# Shaping an antibody interface against a Pseudomonas resolvase HTH domain

The target was the Resolvase HTH domain-containing protein from Pseudomonas.

Target sequence: MSKVTHQQKVEAIRNSGLTYAEIAERCDVDTSTIFRIRQGSIADPRYSVGLAIDGLYCGVMRKKAKHAA

Starting antibody Fv, numbered sequentially along each chain: VH: QVQLVQSGAEVKKPGASVKVSCKASGYTFTTLAINWMRQAPGQGLEWMGWINPKTGSTTYADKFQGRVTFTLDTSISTAYMELSRLRSDDTAVYYCARNGGKIPGLDYWGQGTLVTVSS VL: DVVMTQSPLSLPVTLGQPASISCRSSQSVLEEDDMTFLHWYLQKPGQSPQLLIYLVSKRVSGVPDRFSGSGSGTDFTLKISRVEAEDVGVYYCMQGLQDPYTFGQGTKLEIK

Modelled complex:
């Protein structure tokens, strides 16, 4: 269980305060796509969407790490 | 062309189990959830649950919890639904369907598998 | 569970006339203002269901523009502006927001 899924990454991004619409805008997809990735009905997003989610997630984790310090 | 092809009709006795297969083609099998529905003769559609084909994670509708199992063989792009302890009111057409990628909803359905449970 | 209630359950229509099918959910199927997970399917005689309308009002590619969906909150409508013979079958609404996904009882459209 060493890898964070895109489902888990979207969950973390949502928990940081971004709406599905805000995430979707940054990923250049429909808002329903982001919700369905978190829901799990999209099991594996397209490569470009996955990369955009990865970028947002890294930013969230960097900000979270700064707060903890 | 996206296609879901299901196994053939089954006749079972009460108390037995049935395993229905759903072979997917025309897309990358591990990208979209596979849902299972059933439709009793002359009745409406009932969702049984779904499986994430990338992780194997399952969600079962409460009504079927403890009697249904979803499994995969990703090497042949196939999903399976097994329903145990069959009763006569489990007689139905069983469908698999995938979630859409760009379009929400169940965009492609298998042809259906009739399971008849009779003494 | 979210209960989806359709009316009417039987809908005989004269060819070329409009048809309207109502679907009511027992609770909201809206996740955010723009995302109402309400979909419509048609099951033609002897066939598997096919997706017609998703997210209340969006037509699947290839679905004729005589089909339109509308609604908000808990009340939704599918309309066919001019019924054709190929429209015969059972129409189902479905919510895809909450487990379990639930369907309405179906509305059987037939030509009278």
């Amino acid at each position: 269980m060493s890898k964070v899924t895109h489902q888990q990454k979207v969950e973390a991004i949502r928990n940081s305060g971004l709406t599905y619409a805000e995430i979707a805008e940054r990923c250049d997809v429909d808002t329903s796509t982001i919700f369905r990735i978190r829901q799990g009905s999209i099991a594996d997003p397209r490569y470009s969407v996955g990369l955009a989610i990865d970028g947002l997630y890294c930013g969230v984790m960097r900000k979270k790490a700064k707060h903890a310090a | 062309q996206v296609q879901l092809v299901q196994s053939g009709a089954e006749v079972k006795k009460p108390g037995a189990s049935v395993k229905v297969s759903c072979k997917a083609s025309g897309y990358t099998f591990t990208t979209l959830a596979i849902n299972w529905m059933r439709q009793a003769p002359g009745q409406g559609l009932e969702w049984m649950g779904w499986i994430n084909p990338k992780t194997g994670s399952t969600t079962y509708a409460d009504k079927f919890q403890g009697r249904v199992t979803f499994t995969l063989d990703t090497s042949i792009s196939t999903a399976y639904m097994e329903l145990s302890r069959l009763r006569s009111d489990d007689t139905a057409v069983y469908y698999c369907a995938r979630n859409g990628g760009k379009i929400p909803g169940l965009d492609y359905w298998g042809q259906g598998t009739l399971v008849t449970v009779s003494s | 569970d979210v209960v989806m209630t359709q009316s009417p359950l039987s809908l005989p229509v004269t060819l070329g006339q409009p048809a309207s099918i109502s679907c009511r959910s027992s609770q909201s199927v809206l996740e955010e203002d723009d995302m109402t997970f309400l979909h419509w399917y048609l099951q033609k005689p002897g066939q598997s269901p096919q997706l017609l309308i998703y997210l209340v009002s969006k037509r699947v590619s290839g679905v004729p523009d005589r089909f339109s969906g509308s609604g908000s909150g808990t009340d939704f409508t599918l309309k066919i502006s001019r019924v054709e013979a190929e429209d015969v079958g059972v129409y189902y609404c479905m919510q895809g927001l909450q487990d379990p996904y639930t369907f309405g009882q179906g509305t059987k459209l037939e030509i009278k």

All structures and binding effects described here were computed predictions, and none was measured in an experiment.

## CDR-H3, CDR-L1 and the helix around target Arg36

The first mutant, heavy G100E, replaced a CDR-H3 glycine whose backbone hydrogen-bonded to target Arg36. Predicted binding was impaired, so the starting design remained the reference, the best design so far. The mutant could not be placed reliably on the target. Although glutamate can pair with arginine, this spot may have needed glycine's small size or backbone freedom.

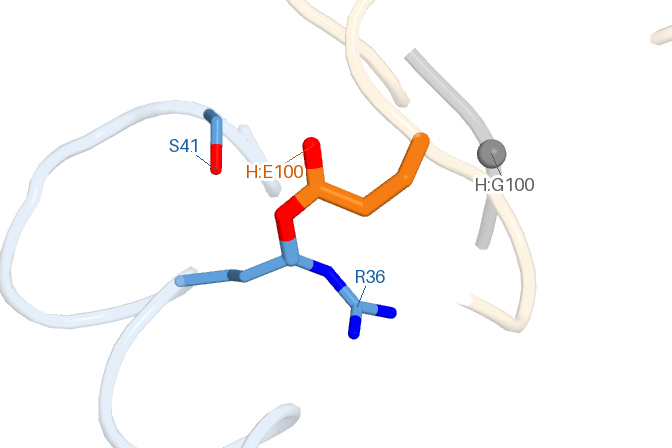
Heavy G100E near target Arg36 and Ser41, with the old residue in gray, the new one in orange and the target's residues in blue. Dashes in these pictures mark polar contacts in a single prediction; a bond that most other predictions lack is treated as absent in the text.

In heavy K102D + light M35V, the old lysine grazed target Asp30 and Arg36, while the methionine lay across target Tyr20, Thr31, Ser32 and Phe35. The computed verdict was improved binding, and the pair became the reference. Heavy Asp102 formed a salt bridge with target Arg46, and light Val35 touched only target Thr31 and Ser32. Light Asp33 took over from light Glu32 at target Tyr20 and also hydrogen-bonded to target Thr19. Better charge matching, a better-seated CDR-L1 or both could have been responsible.

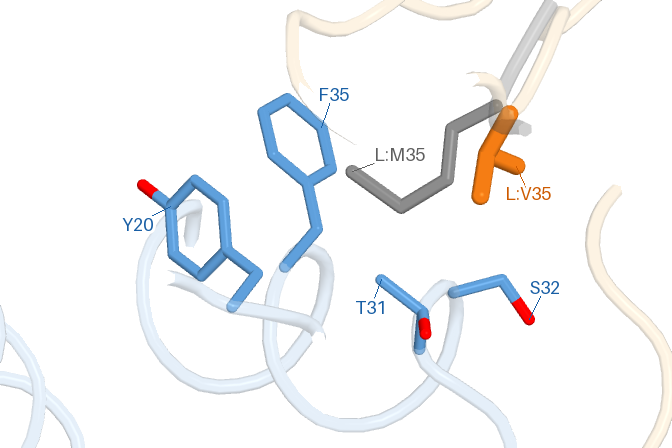
Light M35V beside target Tyr20, Thr31, Ser32 and Phe35.

Heavy T55S + G100E changed a CDR-H2 threonine that brushed target Thr5, along with the glycine bonded to target Arg36. The modelled interface was far less stable, and no dependable binding geometry emerged. That echoed the earlier glutamate mutant, although the serine's share could not be separated.

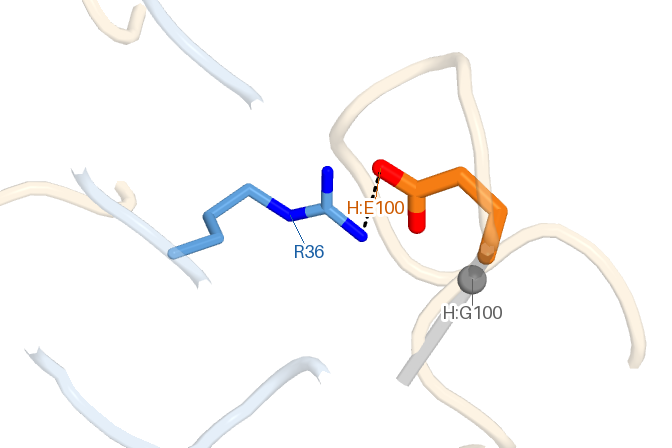
Heavy G100E next to target Arg36.

Heavy T55S + I103H altered two residues with only glancing contacts, to target Thr5 and Arg36 respectively. The prediction classed this mutant as affinity-reducing. Heavy Ser55 made no consistent contact, heavy His103 still only skimmed the arginine, and a hydrogen bond from the backbone of light Leu97 to target Gln39 disappeared. Contacts at the mutated sites did little to explain the drop.

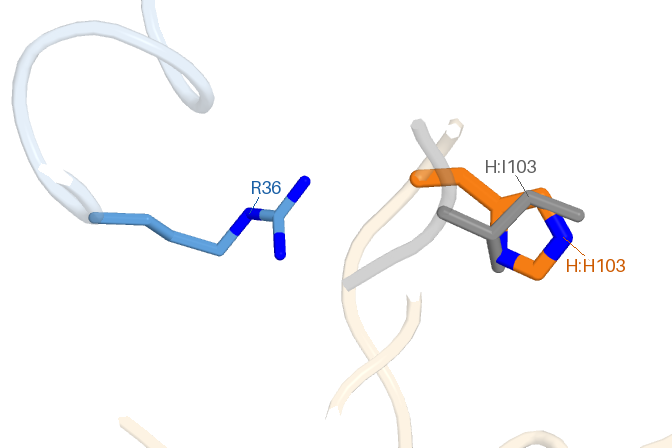
Heavy I103H next to target Arg36.

Light V35W put tryptophan where valine had rested against target Thr31 and Ser32. Versus the reference, it was predicted to bind far worse. Its position on the target was uncertain, but a likely explanation was that the large indole ring could not fit so close to the helix.

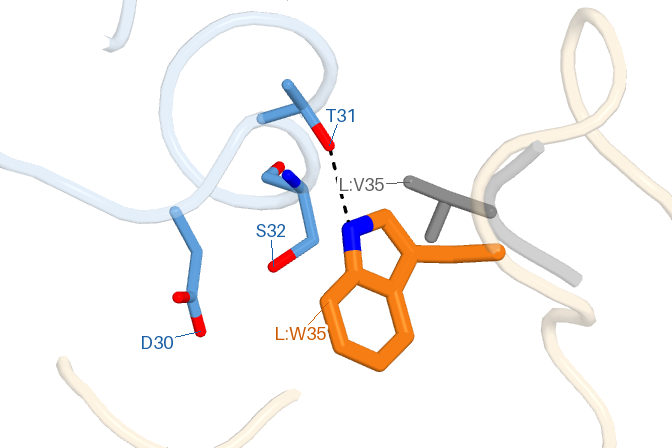
Light V35W beside target Asp30, Thr31 and Ser32.

Heavy N99D + light V35M changed an asparagine lying against target Ser41 and restored methionine in place of the valine at target Thr31 and Ser32. Binding was impaired in the model. Heavy Asp99 kept its serine contact, and light Met35 again reached target Tyr20 and Phe35. Light Glu32 largely displaced light Asp33 at target Thr19 and Tyr20, while light Leu97 lost its bond to target Gln39. Methionine's longer reach may have come at a cost to its neighbors, though the new charge could also have mattered.

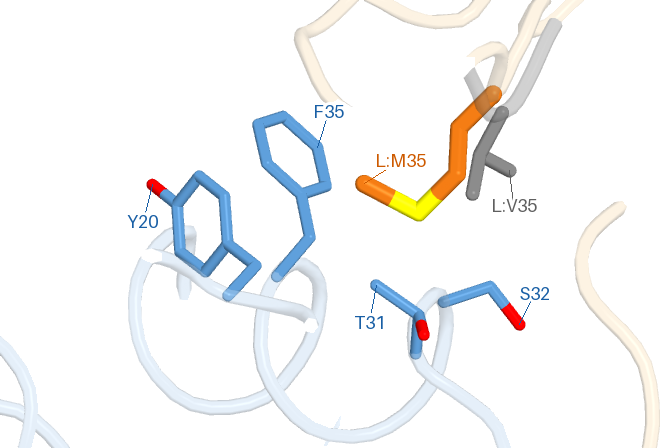
Light V35M beside target Tyr20, Thr31, Ser32 and Phe35.

## The target's Ala43 loop and Phe35 patch

Heavy T31N replaced a CDR-H1 threonine that leaned on target Asp44 and made backbone-to-backbone hydrogen bonds with target Ala43 and Asp44. The predicted verdict was reduced binding. Asparagine preserved the hydrogen bonds but lost the packing, suggesting that threonine's branched side chain added a useful fit on top of the backbone pairing.

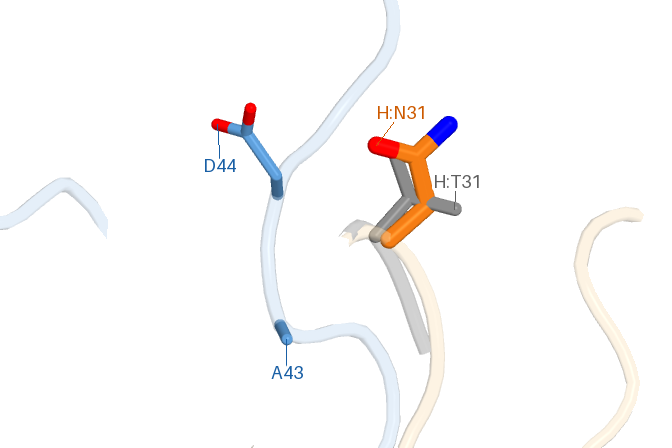
Heavy T31N alongside target Ala43 and Asp44.

Heavy N52F + light L97Q changed an asparagine nestled against target Ala43 and a leucine that touched target Phe35 while its backbone bonded to target Gln39. The interface was predicted to be much less stable. The complex could not be modelled with confidence. Crowding of the target loop by phenylalanine and loss of a nonpolar partner for target Phe35 were both plausible causes.

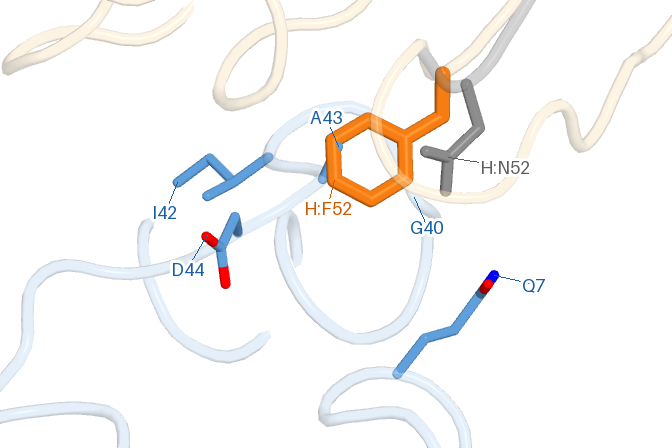
Heavy N52F, overlaid on the reference pose, with target Gln7, Gly40, Ile42, Ala43 and Asp44.

Heavy P104W + light F37M replaced a proline resting on target Arg36 and a phenylalanine spanning target Ser32, Phe35 and Arg36. This mutant was classed as strongly affinity-reducing in the prediction, which gave no trustworthy arrangement of the complex. Tryptophan may have overfilled the proline's space, and flexible methionine may have covered the helix less well than a flat ring.

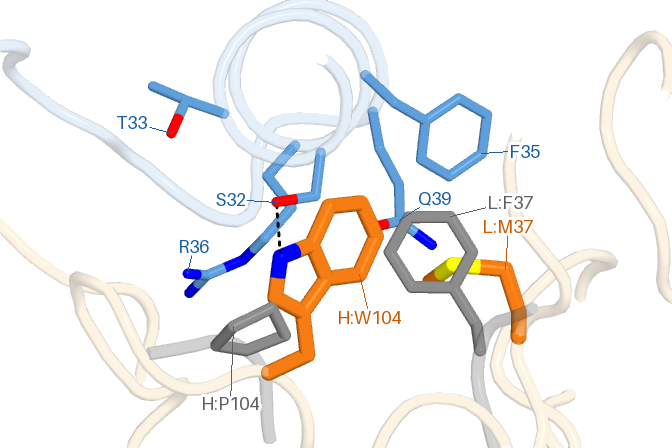
Heavy P104W + light F37M among target Ser32, Thr33, Phe35, Arg36 and Gln39.

Heavy P53I + light F37T changed the same helix-covering phenylalanine and a CDR-H2 proline that contacted target Ala43. Against the reference, expected binding was far worse, and the antibody's placement was again unresolved. Threonine was probably too small to replace the ring, but removing proline could also have altered CDR-H2.

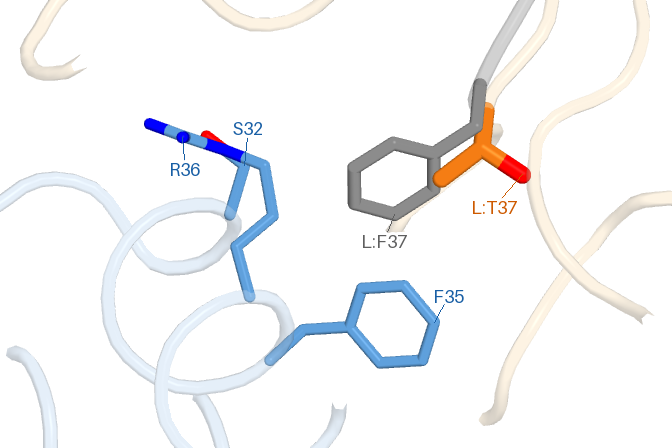
Light F37T facing target Ser32, Phe35 and Arg36.

## CDR-L1 beside target Tyr20

Light E31L + D34N replaced a glutamate lying against target Tyr20 and Phe35 and an aspartate with no lasting target contact. Predicted binding was improved, and both mutations entered the reference. Light Leu31 met the same aromatic rings, while light Asn34 stayed unengaged. Light Glu32 now touched target Tyr20 and bonded to the backbone of target Tyr20 and Ala21, giving up a salt bridge to target Arg14, and light Asp33 lost its hydrogen bonds in that area. Leucine plausibly suited the aromatic surface better than a carboxylate, although neither mutation was tested alone.

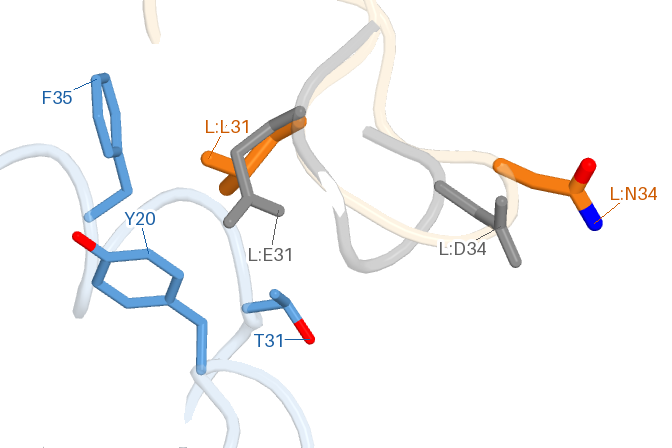
Light E31L + D34N near target Tyr20, Thr31 and Phe35.

## CDR-H3 between target Arg36 and Ser41

Heavy N99D + I103V changed the asparagine against target Ser41 and the isoleucine grazing target Arg36. The computed verdict was essentially unchanged binding, so the reference stood. Both replacements kept the old contacts, as their similar shapes might suggest. This hinted that methionine had been the costlier part of heavy N99D + light V35M.

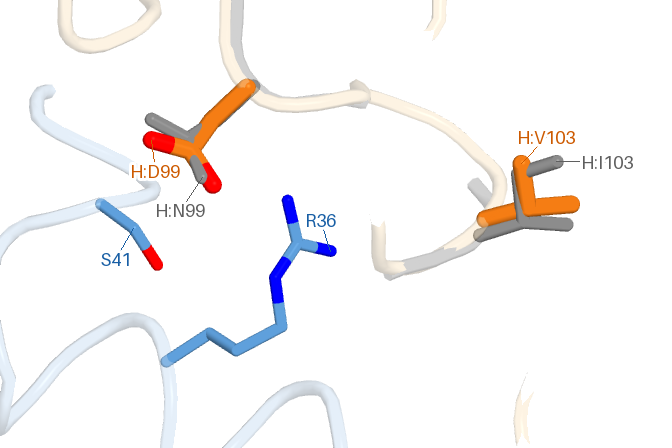
Heavy N99D + I103V near target Arg36 and Ser41.

Heavy N99P + I103Y put ring-containing residues at those same contacts with target Ser41 and Arg36. The modelled interface was plausibly more stable, and this mutant became the reference. Heavy Pro99 only brushed the two target residues, while the backbone of heavy Tyr103 replaced that of heavy Gly101 in bonding to the arginine. Heavy Pro104 reached target Ser32 and light Tyr101 settled against target Gln39, though light Phe37 lost touch with target Arg36. Such scattered changes suggested a reshaped CDR-H3, perhaps stiffened by proline, with the credit belonging to the pair.

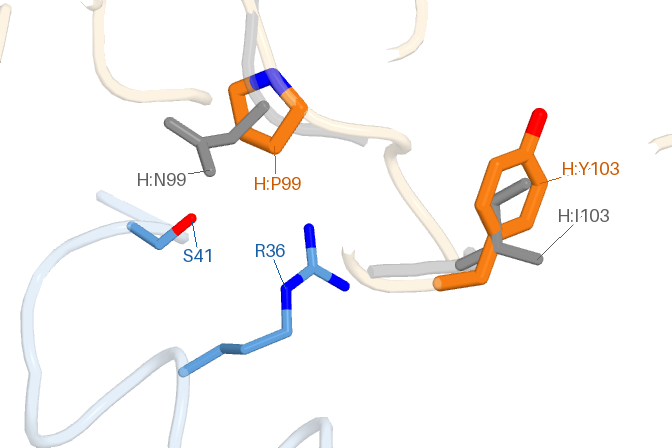
Heavy N99P + I103Y near target Arg36 and Ser41.

## Along the target helix from Thr31 to Gln39

Heavy P53A + light V35T altered the proline at target Ala43 and the valine at target Thr31 and Ser32. It was predicted to be roughly affinity-neutral and was not carried forward. Alanine made only faint contact, whereas threonine, shaped much like valine, kept both partners. A new salt bridge from light Lys58 to target Asp30 may have offset losses at target Gln39, which gave up its bond to light Gly96 and its packing with light Tyr101.

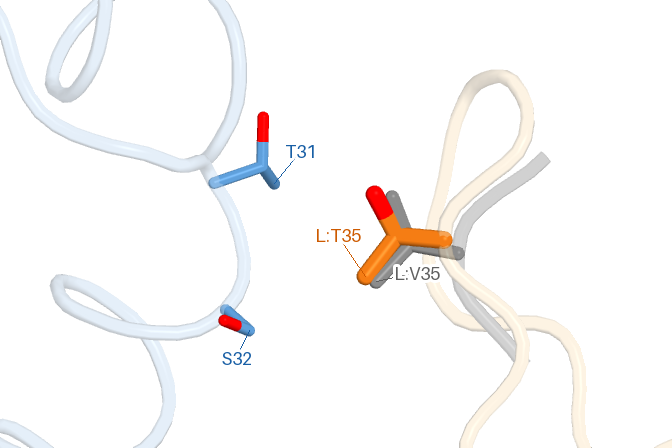
Light V35T beside target Thr31 and Ser32.

Light D99L replaced a CDR-L3 aspartate that had no regular contact with the target. Versus the reference, it was predicted to bind better, and it was kept. Leucine lay against target Gln39, and the backbone of light Leu97 gained a bond to that residue, although heavy Thr31 lost its packing with target Asp44. The nonpolar side chain probably helped enclose the glutamine where aspartate had preferred water.

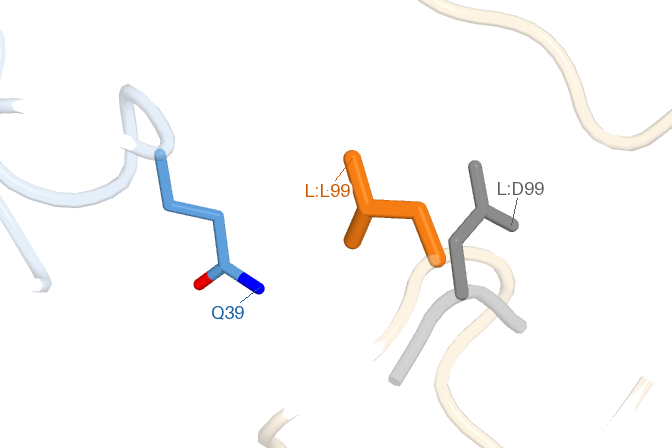
Light D99L next to target Gln39.

## The target loop from Ser41 to Arg46

Heavy K54D + P99N reversed the charge of a lysine salt-bridged to target Asp44 and reverted the proline skimming target Arg36 and Ser41. Computed binding was impaired. Heavy Asp54 now sat close to the target's aspartate, where the like charges probably repelled. Heavy Asn99 regained contact with target Ser41, but heavy Tyr103 lost its bond to target Arg36 and heavy Pro104 left target Ser32. Either mutation could have contributed, despite new CDR-L1 links to target Arg14 and Thr31.

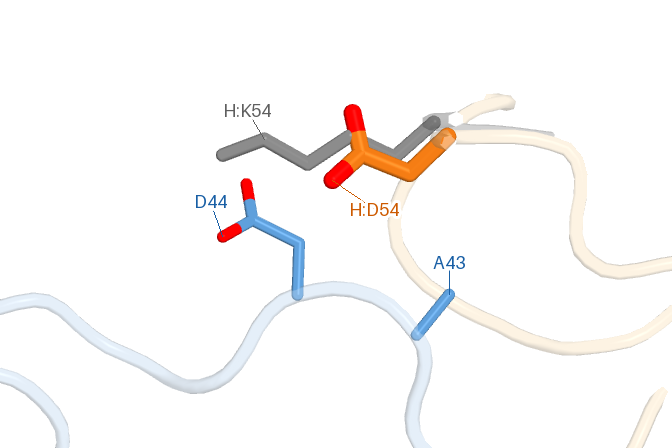
Heavy K54D facing target Ala43 and Asp44.

Heavy L32A + P99Q shortened a leucine resting on target Ile42 and replaced the same lightly engaged proline. The predicted verdict was greatly reduced binding. Heavy Ala32 no longer reached the isoleucine and merely grazed target Ser41 and Ala43. Heavy Gln99 touched target Ser41, but heavy Tyr103 and Pro104 lost the same contacts as with asparagine. That repetition supported a loop-shaping role for proline, and the missing hydrophobic contact may have added to the cost.

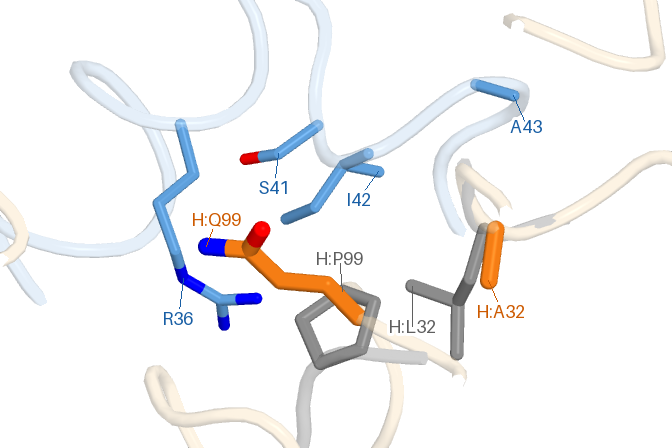
Heavy L32A + P99Q among target Arg36, Ser41, Ile42 and Ala43.

Heavy D102P + light F37Y replaced the aspartate paired with target Arg46 and added a hydroxyl to the ring against target Ser32 and Phe35. In the model, the interface was plausibly less stable. Light Tyr37 kept both contacts, whereas heavy Pro102 only brushed target Arg36, to which heavy Gly101 bonded again. The lost salt bridge was the most visible explanation, though a cost from the hydroxyl could not be excluded.

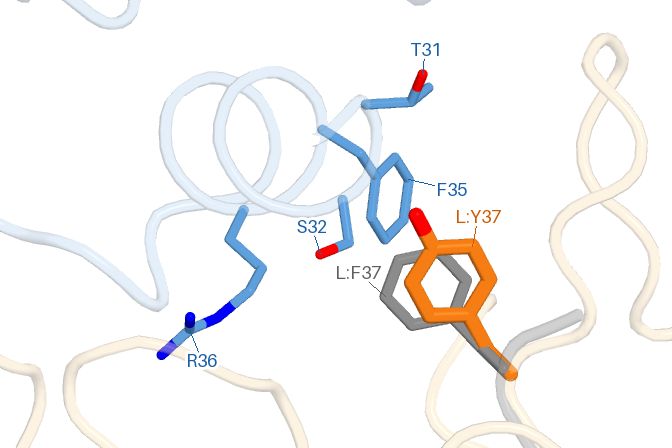
Light F37Y beside target Thr31, Ser32, Phe35 and Arg36.

## What this target wants from a binder

The best design carried heavy N99P + K102D + I103Y and light E31L + D34N + M35V + D99L. It was predicted to bind far better than the start, and its interface was modelled with confidence.

Final design: VH: QVQLVQSGAEVKKPGASVKVSCKASGYTFTTLAINWMRQAPGQGLEWMGWINPKTGSTTYADKFQGRVTFTLDTSISTAYMELSRLRSDDTAVYYCARPGGDYPGLDYWGQGTLVTVSS VL: DVVMTQSPLSLPVTLGQPASISCRSSQSVLLEDNVTFLHWYLQKPGQSPQLLIYLVSKRVSGVPDRFSGSGSGTDFTLKISRVEAEDVGVYYCMQGLQLPYTFGQGTKLEIK

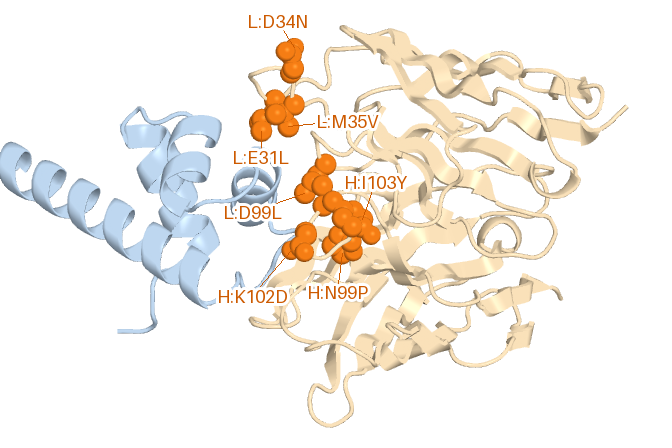
The whole final complex, with the target in pale blue, the binder in pale orange and side chains that differ from the start as orange spheres.

Along the target's Ser41 to Arg46 loop, the predictions favored backbone pairing supported by close packing and complementary charge. Heavy Thr31 and Ala33 supplied the backbone bonds, heavy Leu32 covered target Ile42, and heavy Trp50, Asn52 and Pro53 lined the stretch from target Gln39 to Ala43. The preferred designs had a positive side chain at heavy 54 for target Asp44 and a negative one at heavy 102 for target Arg46.

At target Arg36, they favored a CDR-H3 that offered its backbone, through heavy Gly100 and Tyr103, with prolines at heavy 99 and 104. The neighboring surface was best served by mostly nonpolar residues: light Leu31 at target Tyr20 and Phe35, an aromatic ring at light 37, and a compact, branched side chain at light 35. Light Glu32 added hydrogen bonds to the target backbone, while light Gly96, Leu97, Leu99 and Tyr101 surrounded target Gln39 with hydrogen bonds and packing.

Single mutants argued against glutamate at heavy 100, tryptophan at light 35 and asparagine at heavy 31. Paired mutations warned, less specifically, against bulky rings at heavy 52 or 104, an acid at heavy 54, and loss of heavy Leu32, light Phe37 or light Leu97. Overall, predicted binding seemed to depend more on a side chain's fit within its loop than on how much of the target it could reach.